# Substitutions in a minibinder against a Prevotellaceae response regulator receiver domain protein

The target was a response regulator receiver domain protein from Prevotellaceae.

Target sequence: MKRNGGKLLFYTNTVDFRLVQIRDICVFLYDHEARVWTVIAAGCDRPLRLKRNVTKETLLKIDDSFVQVSQKHIININYLLEVRDNVCRFYPPFDKIDNVTVGRFFRRKLISRYNSL

Starting binder sequence: MSPEVRRLLREKRRELRRMVRAGASAGEIVAFMKDVIRQLKARGVSDDDITAALHKLWQDVKEEARQ

Structure prediction before any mutation:
Amino acid sequence: MKRNGGKLLFYTNTVDFRLVQIRDICVFLYDHEARVWTVIAAGCDRPLRLKRNVTKETLLKIDDSFVQVSQKHIININYLLEVRDNVCRFYPPFDKIDNVTVGRFFRRKLISRYNSL
Amino acid sequence: MSPEVRRLLREKRRELRRMVRAGASAGEIVAFMKDVIRQLKARGVSDDDITAALHKLWQDVKEEARQ
Repeated sequence: MKRNGGKLLFYTNTVDFRLVQIRDICVFLYDHEARVWTVIAAGCDRPLRLKRNVTKETLLKIDDSFVQVSQKHIININYLLEVRDNVCRFYPPFDKIDNVTVGRFFRRKLISRYNSL
Repeated sequence: MSPEVRRLLREKRRELRRMVRAGASAGEIVAFMKDVIRQLKARGVSDDDITAALHKLWQDVKEEARQ
């Protein structure tokens, strides 16, 4: 994983796939209607759907920078600029993402990743 | 917005444009944005105005790339 150059293979159907750099991933979002995780990454024009058998536990193990912030959101903390009114705000190029919220149960764990002043 | 800050942002826009044309990664763009924040804070720009400046800076460079 760490030595793999930081690419992930995402199947787009049974046989086709797309390679995505881990460092380009900003957020995973759970789509309740499709019952799958999706990913927003640099270089992808729209969210990529993951296979149904991909779990949050699998996603969290990919990289230490991935942090769950709600039941349906896992973020890459390297892109987090601020949390305002429980909404994550990201640095460009991800500054248009405005639908990622921090759940009450997850807020303390997110804050613990940083030194408080 | 002061003339000094306007000049800084014009310079940063030119720099960002060059980075994007050269294929800068998302991580490189974020590092650049952090430096812009540092320089704006040093000149007394408020957090809300800094956030707006980053958004506009990125939007301007993105729009230029689409042409």

All structures and effects on binding came from computational prediction, and none was measured.

## Methionine 33 to isoleucine

Changing methionine 33 to isoleucine in the binder worsened predicted binding relative to the parent, the best design so far. From the second helix, Met33 had rested against target Pro92, whereas Ile33 only grazed target Tyr91. Binder Trp58 and Gln59 gained hydrogen bonds to target Asp95, but these apparently could not compensate for methionine's lost reach.

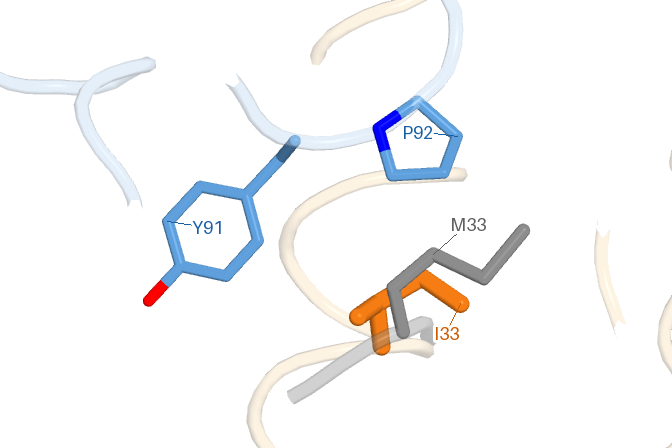
Methionine 33 to isoleucine near Tyr91 and Pro92, with the old side chain gray, the new one orange and target residues blue. Each close-up shows one of several predicted models, with close polar atoms joined by dashes; the description keeps to bonds found in a majority of the models.

## Valine 30 to phenylalanine

The verdict on valine 30 to phenylalanine was greatly reduced predicted binding. Val30, in the second helix, had nestled against target Tyr79 and Tyr91. The candidate could not be placed reliably, suggesting too little room for a ring.

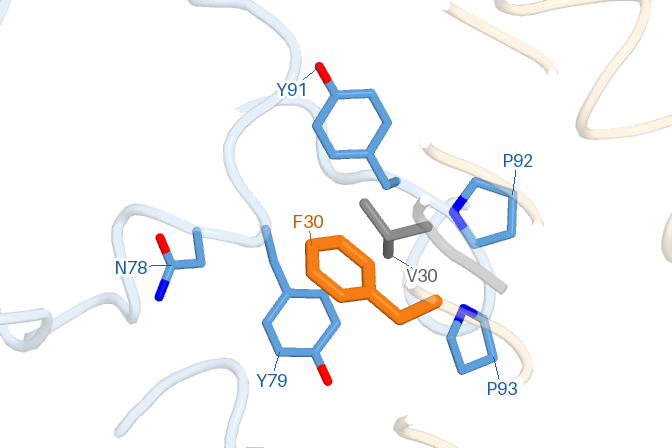
Valine 30 to phenylalanine, with target Tyr79 and Tyr91.

## Lysine 34 to alanine

After the change of lysine 34 to alanine, the binder was predicted to hold the target far more loosely. Lys34 had lain along target Tyr91, a contact probably beyond alanine's reach, and the candidate's position became uncertain.

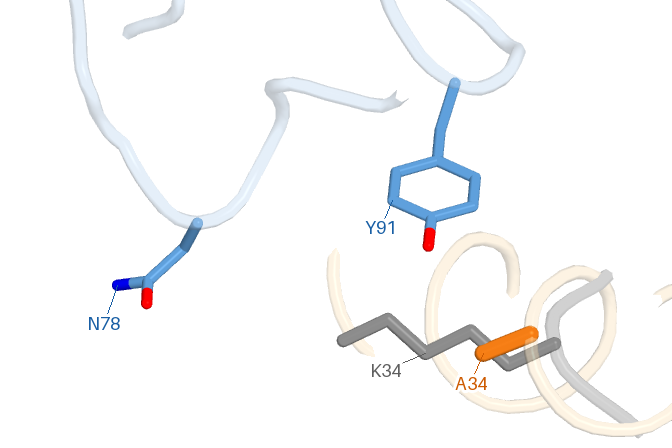
Lysine 34 to alanine, with target Asn78 and Tyr91.

## Isoleucine 29 to threonine

Isoleucine 29 to threonine appeared to have little effect on predicted binding. Both branched side chains met target Pro93 from the second helix, so a smaller, more polar residue seemed sufficient. The parent was kept.

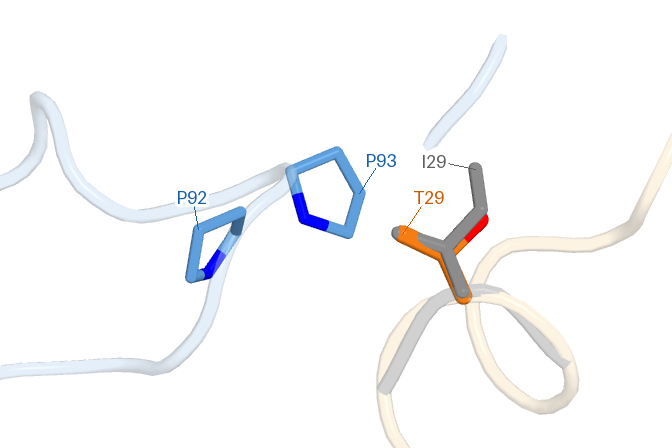
Isoleucine 29 to threonine, with target Pro92 and Pro93.

## Glutamine 59 to histidine

The glutamine 59 to histidine candidate was predicted to bind about as well as the parent, which was retained. In the third helix, Gln59 had only brushed target Asp95 and Lys96; His59 lay against both and hydrogen-bonded to Asp95. Binder His55 lost its own bond to Asp95, perhaps cancelling the gain.

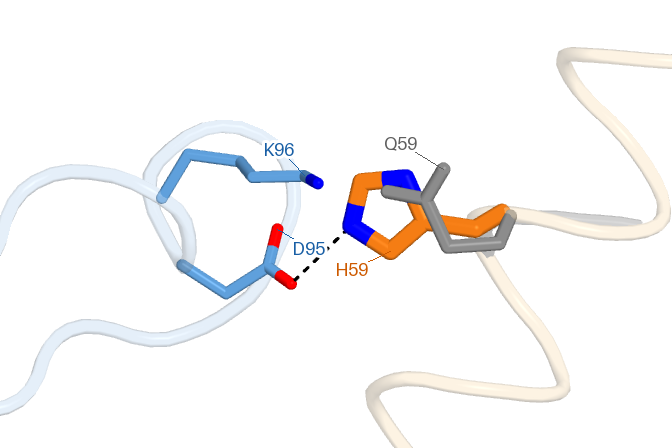
Glutamine 59 to histidine, with target Asp95 and Lys96.

## Glycine 27 to leucine, isoleucine 29 to tryptophan, lysine 34 to arginine and aspartate 48 to leucine

For these substitutions together, the predicted verdict was strongly unfavorable. Gly27, Ile29 and Lys34 had adjoined target Tyr79, Pro93 and Tyr91, respectively, while Asp48 had formed a salt bridge with target Arg84. No dependable arrangement emerged. Added bulk and the lost charge were both plausible causes, but could not be separated.

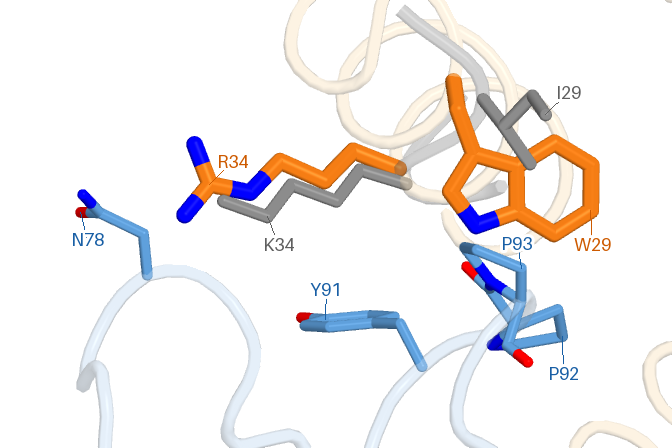
Lysine 34 to arginine and isoleucine 29 to tryptophan, laid onto the parent's pose, with target Asn78, Tyr91 and Pro93.

## Isoleucine 37 to proline

Predicted binding worsened with isoleucine 37 to proline. Ile37 had leaned on target Tyr91, and the candidate's placement was unreliable. Proline lacks a backbone amide hydrogen and may have distorted the second helix.

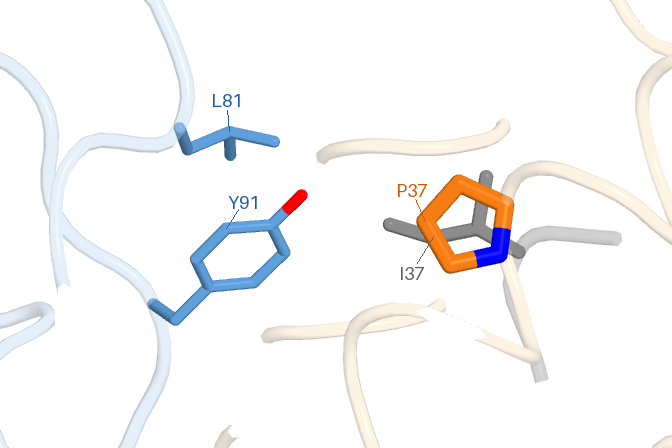
Isoleucine 37 to proline, with target Leu81 and Tyr91.

## Valine 30 to tryptophan

The computed verdict on valine 30 to tryptophan was much weaker binding. Valine's fit against target Tyr79 and Tyr91 gave way to an uncertain complex, as with phenylalanine, again implying a confined site.

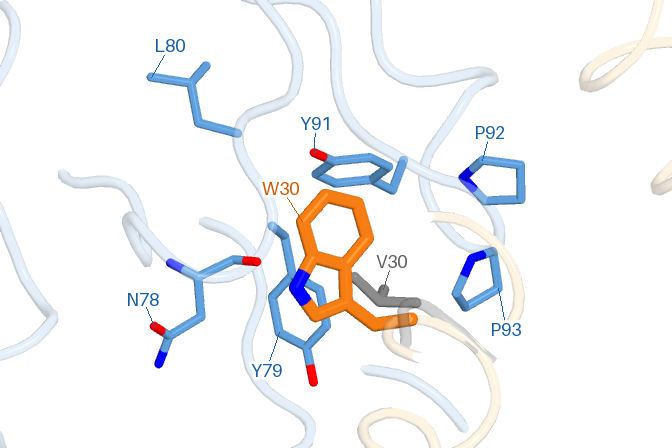
Valine 30 to tryptophan, laid onto the parent's pose, with target Tyr79 and Tyr91.

## Phenylalanine 32 to valine

With phenylalanine 32 changed to valine, the binder was predicted to grip more tightly, and this candidate became the parent. Neither side chain consistently touched the target. Elsewhere, the backbone of binder Ala26 gained a hydrogen bond to target Asp24, and binder Leu54 met target Pro92. The smaller residue may have let the helices settle differently.

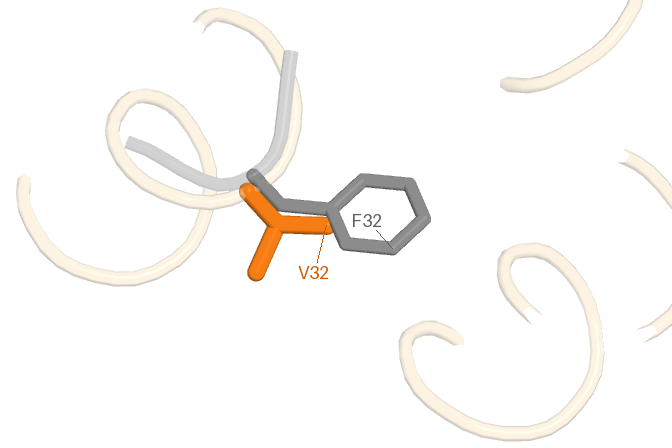
Phenylalanine 32 to valine, with no target residue close enough to draw.

## Isoleucine 37 to histidine

Isoleucine 37 to histidine appeared to improve predicted binding greatly, and was carried forward. His37 preserved the contact with target Tyr91 and added a hydrogen bond to it, suggesting that a polar ring suited this tyrosine. Binder Met33 and Leu54 also reached Tyr91. Binder Gly27 exchanged a backbone hydrogen bond to target Tyr79 for one with the backbone of target Arg23, while binder His55 lost its bond to target Asp95.

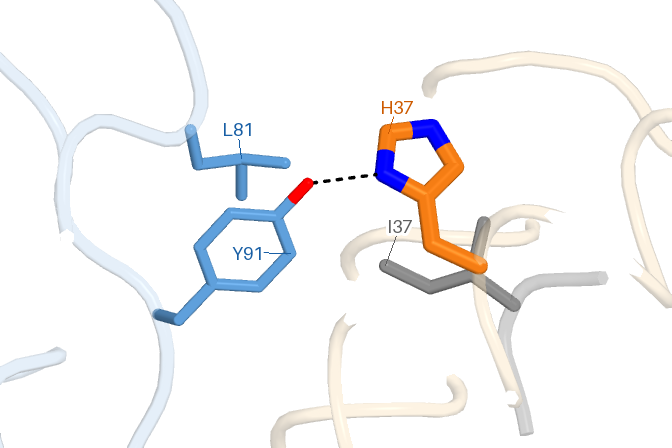
Isoleucine 37 to histidine, with target Leu81 and Tyr91.

## Glutamate 11 to arginine

The glutamate 11 to arginine candidate matched the parent in predicted binding and was not adopted. Neither residue made lasting target contact from the first helix, which probably explained why reversing the charge mattered little.

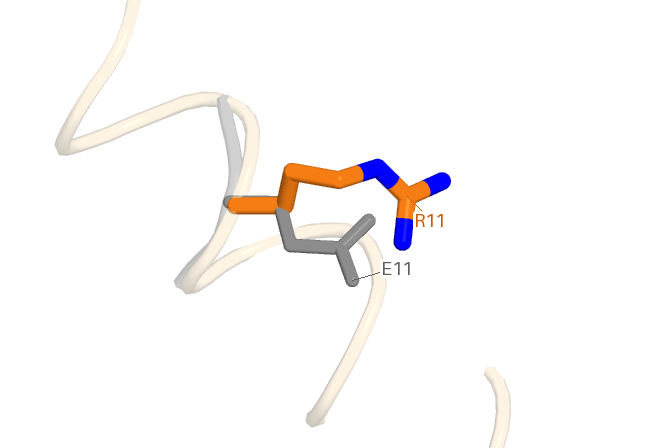
Glutamate 11 to arginine, with no target residue close enough to draw.

## Alanine 26 to valine, glycine 27 to leucine, valine 30 to histidine and leucine 54 to phenylalanine

Taken together, these substitutions were predicted to be highly unfavorable. Ala26 and Gly27 had made backbone hydrogen bonds to target Asp24 and Arg23, Val30 had met target Tyr79 and Tyr91, and Leu54 had covered target Tyr91 and Pro92. Every replacement was larger, so crowding may explain why no credible complex emerged, although none could be blamed individually.

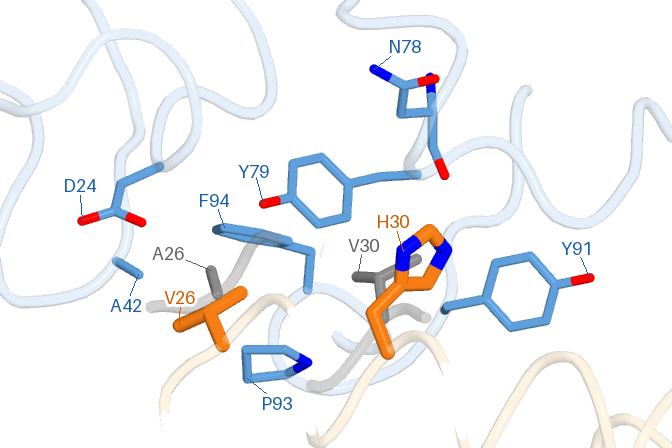
Alanine 26 to valine and valine 30 to histidine, with target Asp24, Tyr79, Tyr91 and Phe94.

## Alanine 65 to leucine

Predicted binding held steady with alanine 65 to leucine, and the parent stood. Near the end of the third helix, neither residue engaged the target consistently, so the extra hydrophobic surface presumably went unused.

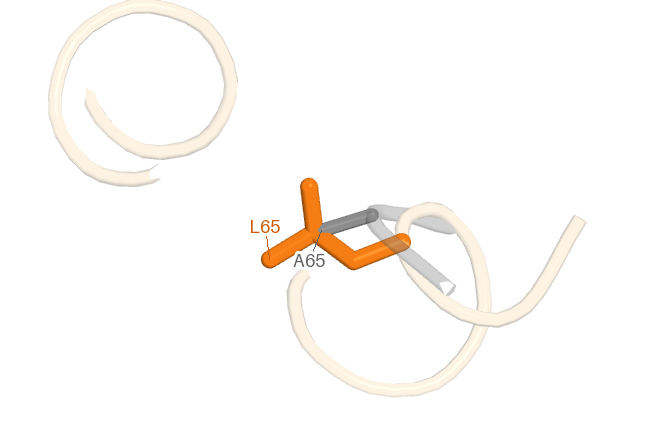
Alanine 65 to leucine, with no target residue close enough to draw.

## Methionine 33 to isoleucine, histidine 37 to methionine, aspartate 48 to glutamate and tryptophan 58 to arginine

The verdict on this combination was sharply reduced predicted binding. Met33, His37 and Trp58 had together covered target Tyr91, Pro92 and Pro93, and Asp48 had paired with target Arg84. The candidate's position was unresolved. Glutamate kept the charge, but losing histidine's hydrogen bond, tryptophan's broad ring or methionine's reach could each have contributed.

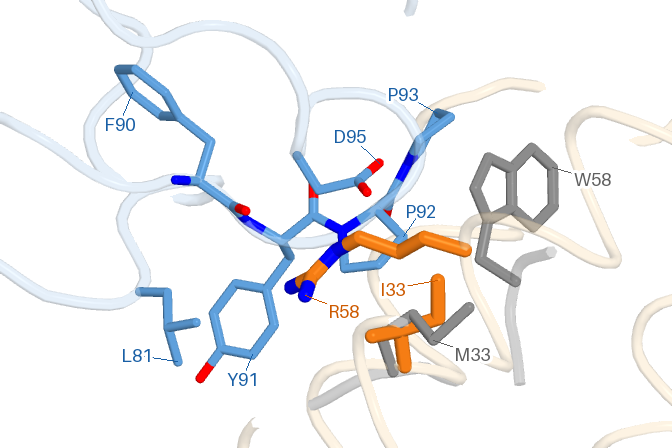
Tryptophan 58 to arginine and methionine 33 to isoleucine, laid onto the parent's pose, with target Tyr91, Pro92 and Pro93.

## Alanine 26 to phenylalanine

Once alanine 26 was changed to phenylalanine, the modelled hold on the target was far looser. Phe26 still touched target Pro93 and Phe94 and reached target Ala42, but lost alanine's contact and backbone hydrogen bond with target Asp24. The bond between binder Gly27 and target Arg23 also vanished, suggesting that the ring pushed the start of the second helix away.

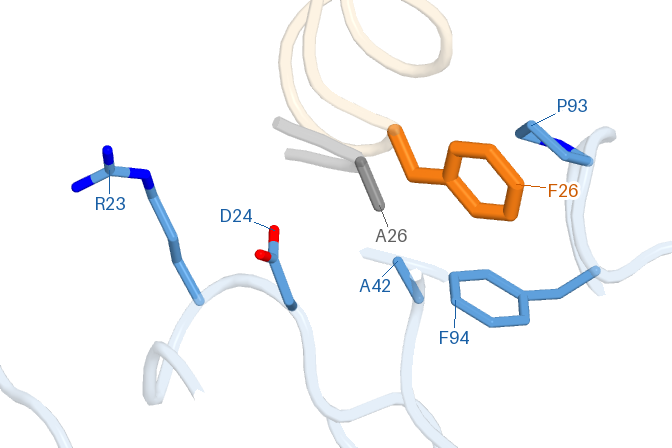
Alanine 26 to phenylalanine, with target Arg23, Asp24, Ala42, Pro93 and Phe94.

## Lysine 34 to arginine

Lysine 34 to arginine appeared to impair predicted binding. Both residues lay along target Tyr91 and hydrogen-bonded to the backbone of target Asn78, so local contacts did not explain the result. Binder Gly27 lost its bond to target Arg23, possibly because the bulkier group shifted the helix.

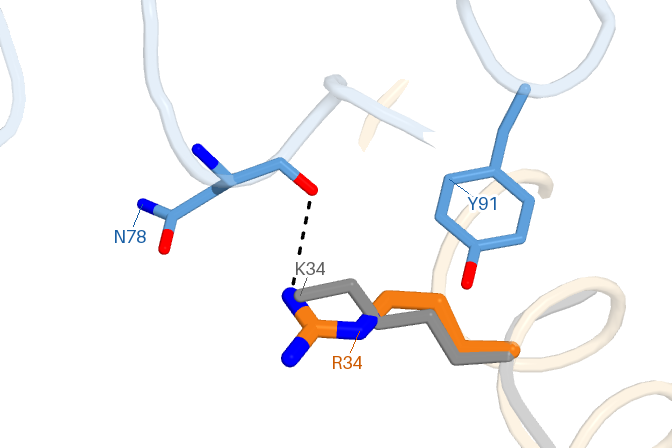
Lysine 34 to arginine, with target Asn78 and Tyr91.

## Arginine 43 to leucine, threonine 51 to lysine, histidine 55 to serine and glutamine 59 to glutamate

This candidate was predicted to be a better binder than the parent and replaced it. Position 43 made no stable target contact before or after. In the third helix, Thr51 had only skimmed target Leu81, whereas Lys51 lay against it and formed a salt bridge with target Glu82. Ser55 hydrogen-bonded to target Asp95, which His55 had merely touched, and Glu59 turned a marginal contact with target Lys96 into a salt bridge. These pairings seemingly outweighed the like charges of target Arg84 near Lys51 and Asp95 near Glu59, though no substitution was isolated.

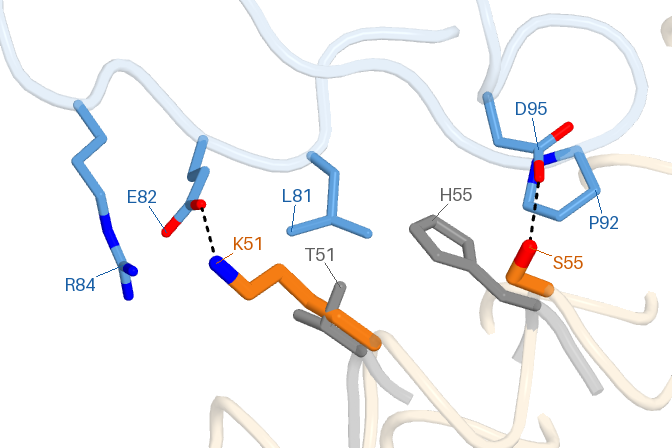
Threonine 51 to lysine and histidine 55 to serine, with target Leu81, Glu82, Arg84 and Asp95.

## The resulting design

The best design carried Val32, His37, Leu43, Lys51, Ser55 and Glu59. It had a confidently modelled interface and was predicted to bind far better than the starting binder.

Final binder sequence: MSPEVRRLLREKRRELRRMVRAGASAGEIVAVMKDVHRQLKALGVSDDDIKAALSKLWEDVKEEARQ

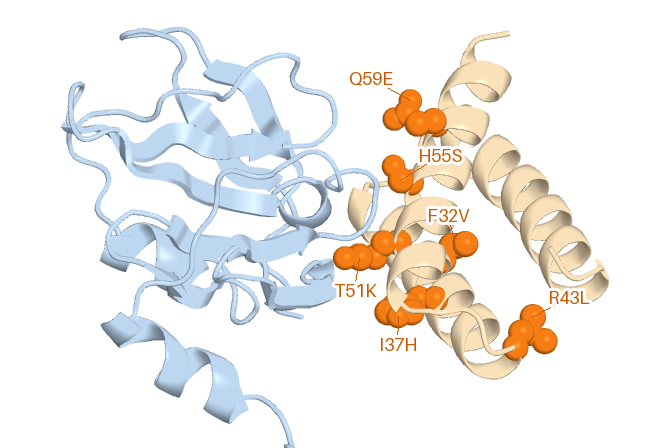
The whole final complex, with the target pale blue, the binder pale orange and side chains differing from the start as orange spheres.

## What the predictions favored

The predictions favored close coverage of the target's Tyr91–Phe94 loop and Tyr79. In the binder, this meant small residues at 26 and 27, allowing backbone bonds to target Asp24 and Arg23, with compact valine at 30, flexible methionine at 33, lysine at 34 and hydrogen-bonding histidine at 37. Leu54 and Trp58 completed the hydrophobic cover, although neither was varied alone. Valine was preferred to phenylalanine at 32, and position 29 tolerated threonine.

Around this core, the favored design paired binder Asp48, Lys51, Ser55 and Glu59 with target Arg84, Glu82, Asp95 and Lys96, respectively, though their individual value remained unknown. The predictions argued against large rings at binder positions 26 and 30, isoleucine at 33, alanine or arginine at 34, and proline at 37.